# Mutating a minibinder against a phage ABA sandwich domain

Our target is a phage ABA sandwich domain-containing protein from Pricia sp.

Here is its sequence: MDELNKKLAIWRFPTCEVEHFDYDNGEIRLSNRALTVPDDAFEDGIAPHFWSVGVFTQSLDACDKWLMPKLGSIVLWKAKLWAVDVSKDSPIYHAAADTLSLAFCLAVEKLIDGSK

And here is our starting minibinder: SRAALPGVSTKDPDVLSDHLRSIARKYLPGGEFTIRAIPRSEDELTIYIFFHNDNRKAWSGIFREIAEAGYIAALNVNRKIIRVTIIDDDDLN

Backbone model:
């Protein structure tokens, strides 16, 4: 769980580091290396030195806010497991899991790995 | 008319459409969607929900609730559509 959430966080926020995971509160604690960093996530456009996002594998809302806008195509469905197809441009990446947020995260991980 | 039919398979497109509409209105009370039922064959019905908004959080919630109710469903985020497939498979189950 830590490695997947870290990979997603760094892919979305390449100028940040992951400080720790607070699964009880559903937060990934991030730090910006620069003192102030422009970021569209904040009203004044400047990210604080420390801040948090939702744990992607536990929250489809966090996935929707931060990850889905970076993708070109998203299809969700349910069979025996929750299933997700994602792409940015051409290759479609597929994953399935016991929860929709985990299936989404695994599909995005395959996209990240396949885009290298 | 059955008073307690949630999740029970039926082939009446109006009953099924009403169930899906009730789910969708929980998340989109303004009714910013259209539902169309299309018979594919004597054994297969397709129901589309077309969204007329950009509220992806609502679409995902609606999709999840539809899937949890036992429907075969898919959400295509880019097309703003949920497709529900109902198959009458008496001999194969």
């Amino acid at each position: 769980m830590d490695e997947l959430n870290k990979k997603l966080a760094i892919w979305r926020f390449p100028t940040c580091e992951v400080e720790h995971f607070d699964y009880d509160n559903g937060e990934i604690r991030l730090s910006n290396r620069a003192l102030t960093v422009p970021d569209d996530a904040f009203e004044d456009g400047i990210a604080p030195h420390f801040w948090s996002v939702g744990v992607f594998t536990q929250s489809l809302d966090a996935c929707d806010k931060w990850l889905m806008p970076k993708l070109g195509s998203i299809v969700l469905w349910k069979a025996k497991l929750w299933a997700v197809d994602v792409s940015k441009d051409s290759p479609i990446y597929h994953a399935a899991a016991d929860t929709l947020s985990l299936a989404f995260c695994l599909a995005v991980e395959k996209l990240i790995d396949g885009s290298k | 008319s059955r008073a307690a039919l949630p999740g029970v398979s039926t082939k009446d497109p109006d009953v099924l459409s009403d169930h899906l509409r009730s789910i969708a209105r929980k998340y989109l009370p303004g009714g910013e969607f259209t539902i169309r039922a299309i018979p594919r064959s004597e054994d297969e019905l397709t129901i589309y929900i077309f969204f007329h908004n950009d509220n992806r959080k609502a679409w995902s919630g609606i999709f999840r609730e539809i899937a949890e109710a036992g429907y075969i469903a898919a959400l295509n985020v880019n097309r703003k559509i949920i497709r529900v497939t109902i198959i009458d498979d008496d001999d194969l189950n």

All structures and outcomes here are computed rather than measured, and real binding may differ.

## Trial 1: Glu68→Met, Leu75→Trp, Asn76→Arg

Swap in Glu68→Met, Leu75→Trp and Asn76→Arg, and we get a far weaker predicted binder. Originally, the binder's helical Glu68 rests on target Trp82. On a binder strand, Leu75 touches target Leu76 and hydrogen-bonds with it backbone to backbone, while Asn76 meets target Val75. The variant has no reliable placement, perhaps because bulkier side chains disturb that strand pairing. We keep the starting design.

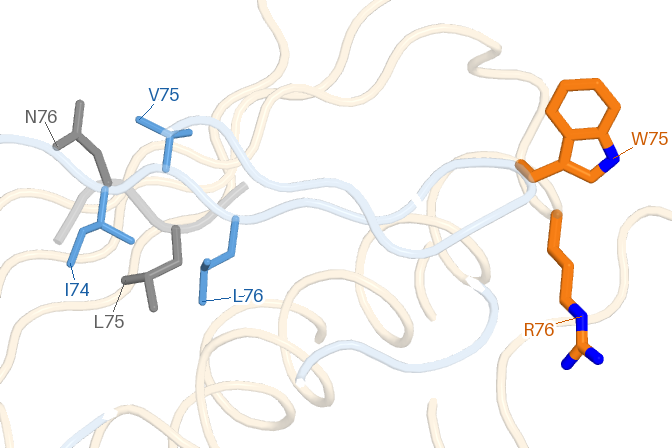
Leu75→Trp and Asn76→Arg are overlaid on the earlier pose, with old side chains gray, new ones orange, and target Ile74, Val75 and Leu76 blue. Here and below, any dashes link polar atoms that lie close in one sampled model; the description keeps to bonds found in a majority of the models.

## Trial 2: Ser60→Gly, Leu75→Phe, Asn78→Tyr

In the Ser60→Gly, Leu75→Phe, Asn78→Tyr variant, the predicted hold on the target is much weaker. The binder's loop residue Asn78 normally hydrogen-bonds to the backbone of target Gly72 and Ile74, and now no convincing complex emerges. Tyrosine may not fit where that small amide does, and glycine may loosen the helix.

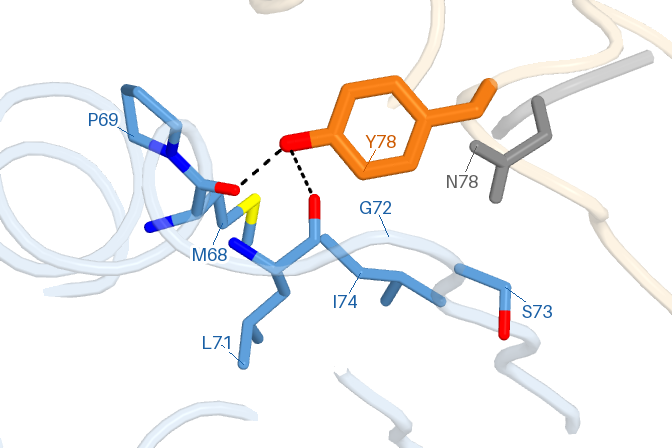
Asn78→Tyr appears beside target Gly72, Ser73 and Ile74.

## Trial 3: Ala67→Val, Glu68→Asp, Leu75→Ile

According to the prediction, Ala67→Val, Glu68→Asp and Leu75→Ile make the binder far worse at holding the target. These look conservative, yet the docking becomes uncertain. Binder Ala67 nestles against target Lys78 and Trp82, where a branched side chain may be crowded. Valine and aspartate also suit helices less than the residues they replace.

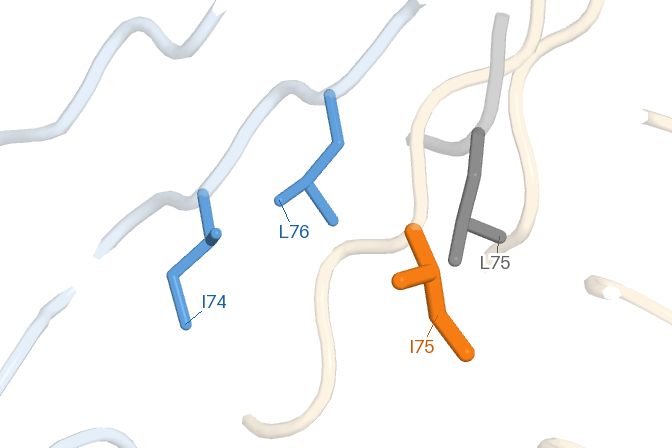
Leu75→Ile is shown with target Ile74 and Leu76.

## Trial 4: Arg64→Gln, Glu68→Tyr, Leu75→Val

Together, Arg64→Gln, Glu68→Tyr and Leu75→Val sharply weaken predicted binding. Binder Arg64 and Glu68, a helical turn apart, both lean on target Trp82 in the running best. Both change here, while valine shortens the side chain facing target Leu76. Without a trustworthy structure, we cannot say which matters.

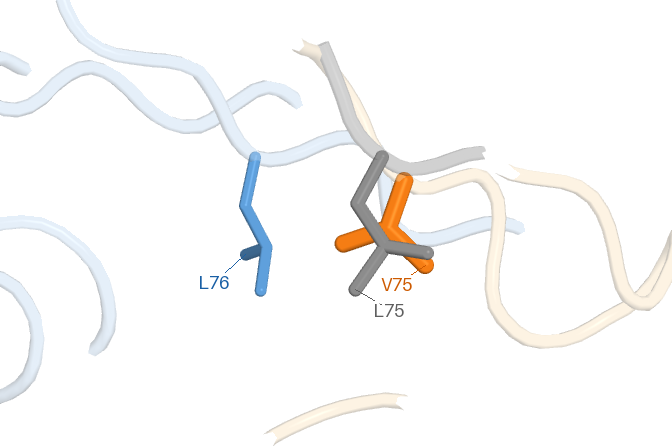
Leu75→Val is drawn next to target Leu76.

## Trial 5: Lys57→Arg, Glu68→Met, Ala74→Phe

Bring in Lys57→Arg, Glu68→Met and Ala74→Phe, and the binder ends up much weaker in the prediction. The binder's helical Lys57 starts with a salt bridge to target Asp61, and arginine keeps that charge. Binder Ala74 only grazes target Leu76 and Trp77, so a ring there is a bigger change, but the variant's placement is too doubtful to assign blame.

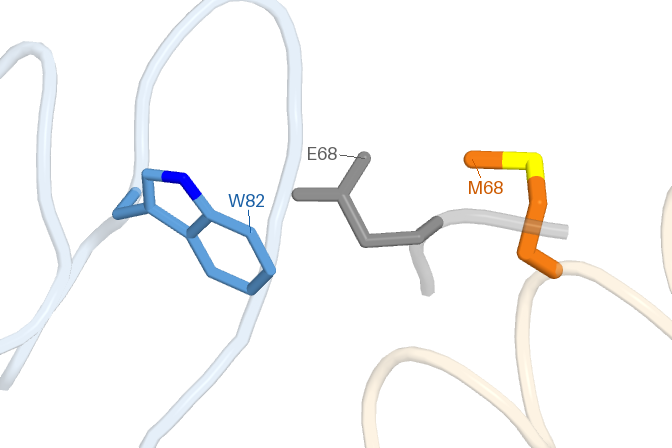
Glu68→Met is laid onto the earlier pose beside target Trp82.

## Trial 6: Arg56→Pro, Phe63→Pro, Glu68→Asp

With Arg56→Pro, Phe63→Pro and Glu68→Asp, the modelled hold is far weaker. In the running best, binder Arg56 forms a salt bridge with target Asp64, and Phe63 sits among target Leu76, Trp77, Trp82 and Leu100. Proline supplies neither the charge nor the aromatic ring and tends to break helices, which plausibly explains why no clear binding mode remains.

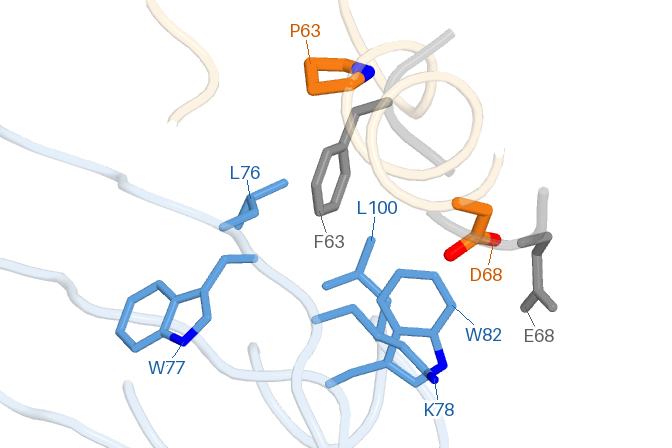
Phe63→Pro and Glu68→Asp are superimposed on the earlier pose near target Leu76, Trp77, Trp82 and Leu100.

## Trial 7: Arg56→Lys, Ser60→Ile, Asn78→Leu

The prediction says Arg56→Lys, Ser60→Ile and Asn78→Leu leave the binder much worse at gripping the target. Leucine cannot make asparagine's side-chain hydrogen bonds to the target backbone, and lysine may reach target Asp64 less well. Binder Ser60 only brushes target Leu60 and Leu76, and with the new docking unresolved, we cannot judge isoleucine separately.

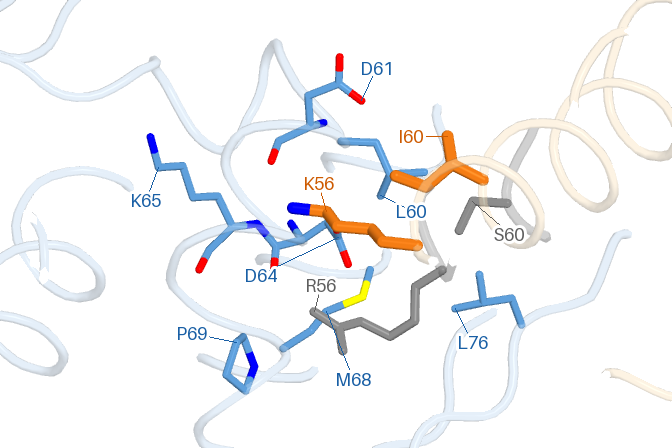
Arg56→Lys and Ser60→Ile are overlaid on the earlier pose by target Leu60, Asp64 and Met68.

## Trial 8: Arg64→Trp, Leu75→Met

Arg64→Trp with Leu75→Met greatly weakens computed binding. The original residues lie against target Trp82 and Leu76, respectively. Hydrophobic replacements sound suitable for such partners, yet no dependable complex results, suggesting that shape matters as well as greasiness.

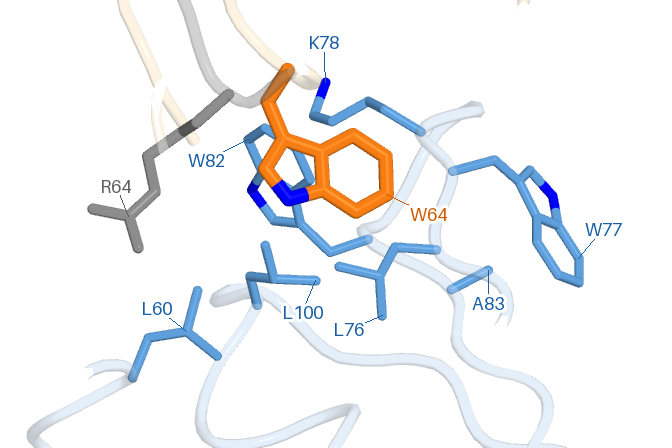
Arg64→Trp is placed on the earlier pose among target Leu60, Trp82 and Leu100.

## Trial 9: Arg64→Phe, Ala67→Trp, Asn78→Ser

Swap in Arg64→Phe, Ala67→Trp and Asn78→Ser, and the expected result is a far weaker binder. Large rings replace binder residues that already touch target Trp82, so they may overcrowd it. Serine may also fall short of the target backbone that asparagine reaches. Both are guesses, since the variant's position is uncertain.

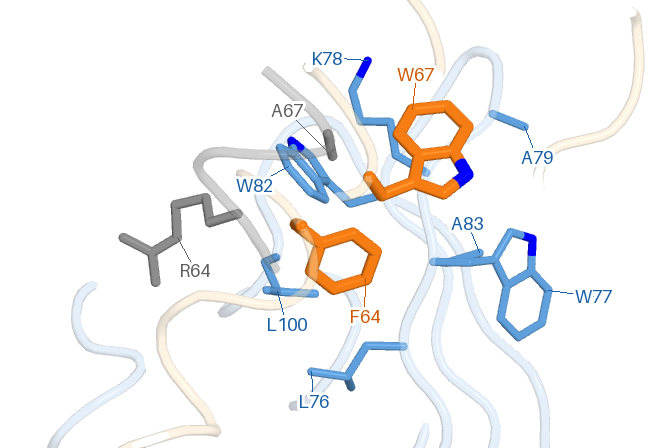
Arg64→Phe and Ala67→Trp are laid onto the earlier pose near target Lys78, Trp82 and Leu100.

## Trial 10: Arg64→Leu, Glu68→Asp, Ala73→Leu

In the Arg64→Leu, Glu68→Asp, Ala73→Leu variant, the predicted grip is much weaker. The binder side chains meeting target Trp82 from positions 64 and 68 get shorter, while the strand's Ala73, which skims target Leu76 through Lys78, grows. Poorer coverage of Trp82 is possible, but we have no credible arrangement to inspect.

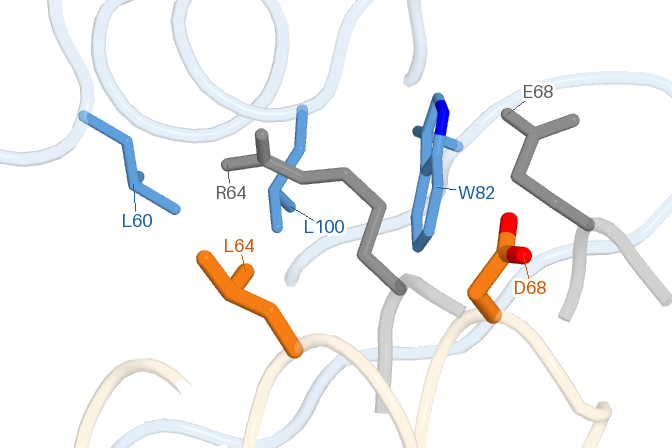
Arg64→Leu and Glu68→Asp appear with target Leu60, Trp82 and Leu100.

## Trial 11: Arg64→His, Ala73→Met

By the prediction, Arg64→His and Ala73→Met make the binder far worse at holding on. Histidine lacks arginine's long reach toward target Trp82, and methionine adds bulk at a marginal contact. Either could account for the unsettled docking. The starting design is still the running best.

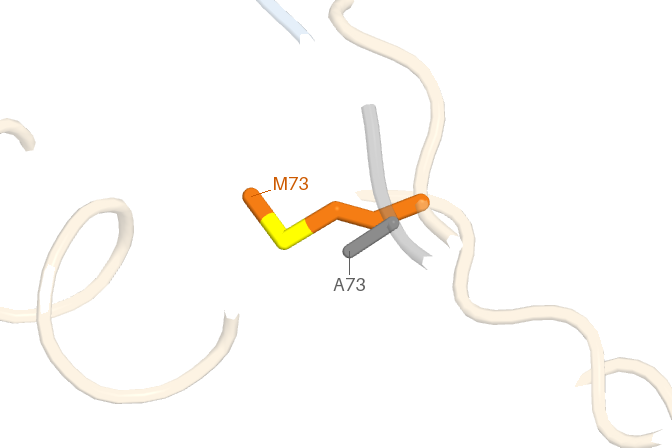
Ala73→Met is overlaid on the earlier pose, with no target residue near enough to draw.

## Trial 12: Lys57→Ala, Ser60→Thr

Lys57→Ala with Ser60→Thr greatly improves predicted binding. Notice that the salt bridge to target Asp61 disappears, and binder Ala57 merely grazes target Asp64. Binder Thr60 lightly touches target Met68 and Leu76, while Arg64 gains contact with target Leu60.

Perhaps the helix seats more comfortably, although these modest changes do not fully explain so large a gain, and neither mutation is tested alone. We carry both forward in the new running best.

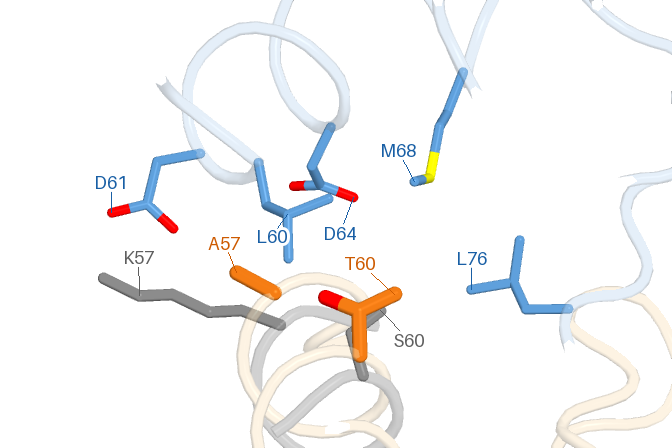
Lys57→Ala and Ser60→Thr are shown with target Leu60, Asp61, Asp64, Met68 and Leu76.

## Trial 13: Ala57→Lys, Arg64→Glu

Put in Ala57→Lys and Arg64→Glu, and the modelled binder ends up far weaker. In the running best, binder Arg64 lies against target Leu60 and Trp82; the variant cannot be placed reliably. Since the starting design docks with Lys57, suspicion falls on the shorter, oppositely charged glutamate, though restoring lysine may cost something too.

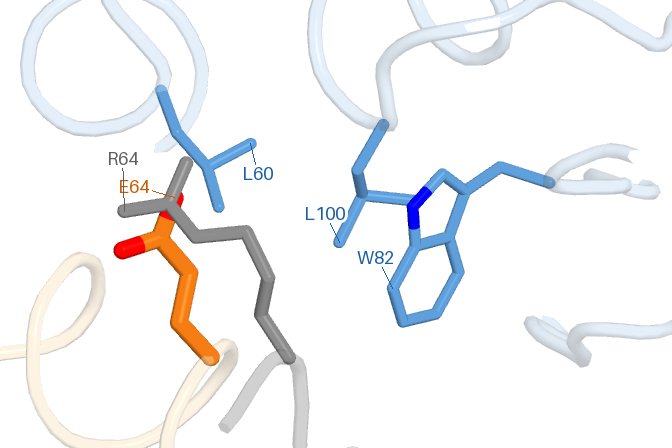
Arg64→Glu is drawn among target Leu60, Trp82 and Leu100.

## Trial 14: Glu32→Asp, Leu75→Phe, Val77→Ile

In the Glu32→Asp, Leu75→Phe, Val77→Ile variant, the computed hold is much weaker. Binder Phe75 and Ile77 keep the backbone hydrogen bonds to target Leu76 and Ile74, and Ile77 now touches Leu76 too. Binder position 32, in a loop, has no lasting contact either way. However, binder Arg64 loses target Leu60. Extra bulk along the strand may shift the helix, but the contacts alone do not explain the drop.

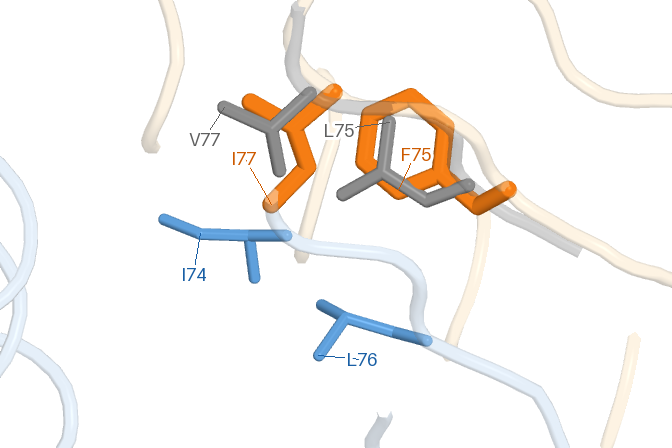
Leu75→Phe and Val77→Ile appear alongside target Ile74 and Leu76.

## Trial 15: Thr60→Ile, Asn76→Asp, Val77→Ile

According to the prediction, Thr60→Ile, Asn76→Asp and Val77→Ile make the binder better at holding the target. Where threonine makes only glancing contact, binder Ile60 settles against target Leu60, Asp64 and Met68. Binder Asp76 engages target Val75 more fully, and Ile77 preserves the backbone pairing with target Ile74. Meanwhile, binder Arg64 trades target Leu60 and Trp82 for Leu100.

Isoleucine at 60 plausibly fills a largely hydrophobic patch. Still, each new isoleucine also occurs in an earlier losing combination, so the credit belongs to the set. All three mutations join the running best.

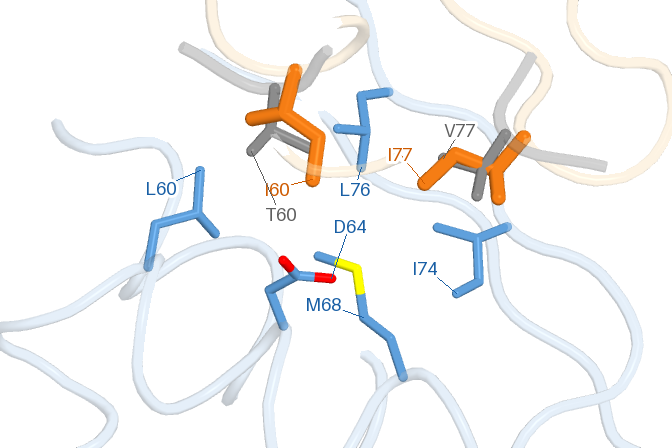
Thr60→Ile and Val77→Ile are shown with target Leu60, Asp64, Met68, Ile74 and Leu76.

## Trial 16: Pro29→Ser, Pro39→Lys, Ala74→Arg

Pro29→Ser, Pro39→Lys and Ala74→Arg have essentially no effect on predicted binding. Binder positions 29, in a loop, and 39, in a strand, make no persistent target contact before or after. Binder Arg74 rests on target Val75 and Trp77, which alanine only skims. Binder Ile60 gains target Leu76, but Arg64 loses target Leu100. New contact brings no net benefit here, and the running best stays.

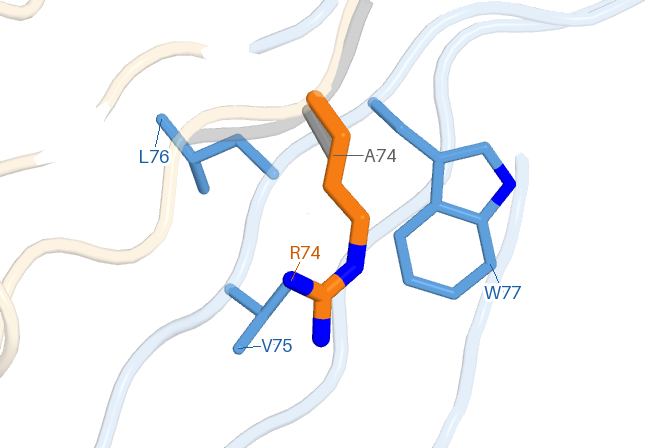
Ala74→Arg is drawn beside target Val75, Leu76 and Trp77.

## Trial 17: Ile60→Met, Ala67→Leu

Swap in Ile60→Met and Ala67→Leu, and we get a much weaker predicted binder. Binder Met60 keeps target Leu60 but exchanges Asp64 and Met68 for Leu76, which binder Ile77 also reaches. Binder Leu67 still meets target Lys78 and Trp82.

Now look at the neighbours. Binder Arg56 loses its hydrogen bond to the backbone of target Asp64 and its contact with Met68, and binder Phe63 loses target Trp82. The longer side chains may be nudging the helix out of place, and neither is kept.

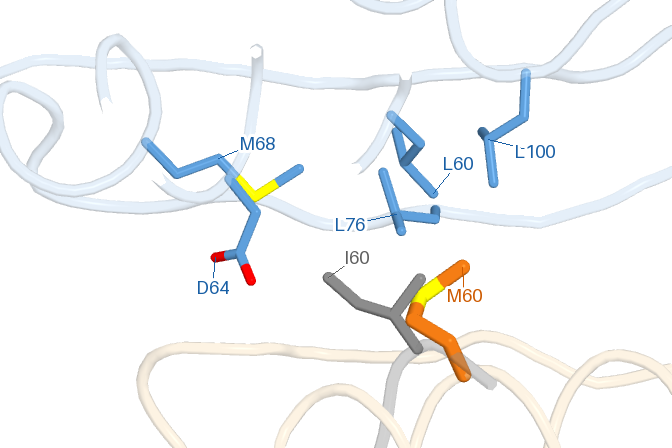
Ile60→Met appears among target Leu60, Asp64, Met68, Leu76 and Leu100.

## What this target wants from a binder

The overall best comes from trial 15, carrying Lys57→Ala, Ser60→Ile, Asn76→Asp and Val77→Ile. It is predicted to bind far better than the start, with a confidently modelled interface.

Here is its sequence: SRAALPGVSTKDPDVLSDHLRSIARKYLPGGEFTIRAIPRSEDELTIYIFFHNDNRAAWIGIFREIAEAGYIAALDINRKIIRVTIIDDDDLN

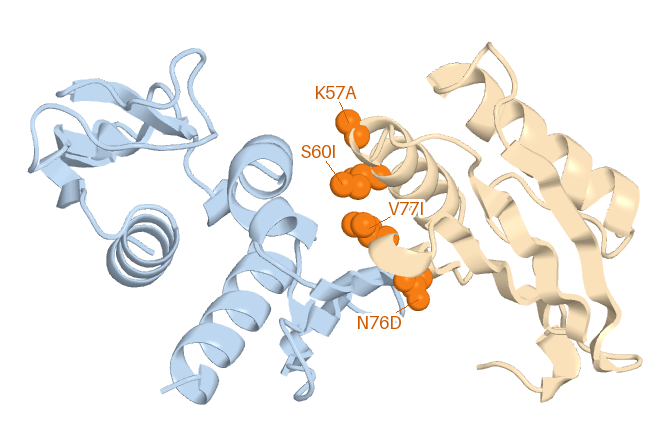
The whole final complex shows the target in pale blue, the binder in pale orange, and side chains that differ from the start as orange spheres.

Along the binder's helix, the predictions favor arginine at 56 for target Asp64, a small residue at 57, and a branched hydrophobic one at 60 for target Leu60 and Met68. They favor aromatic Phe63 in the target's Leu76, Trp77, Trp82 and Leu100 cluster, bordered by the binder's long Arg64, small Ala67 and Glu68.

Along the binder's strand and loop, they favor aliphatic Leu75 and Ile77 pairing with the backbone of target Leu76 and Ile74, and compact, polar Asp76 and Asn78 against target Val75 and Ser73.

They disfavor prolines in the helix, extra bulk at binder positions 67 and 73, and the replacements tried at 56, 64, 68, 75 and 78. Every mutation here comes with company, so read these as predicted preferences for combinations, with each residue's share still uncertain.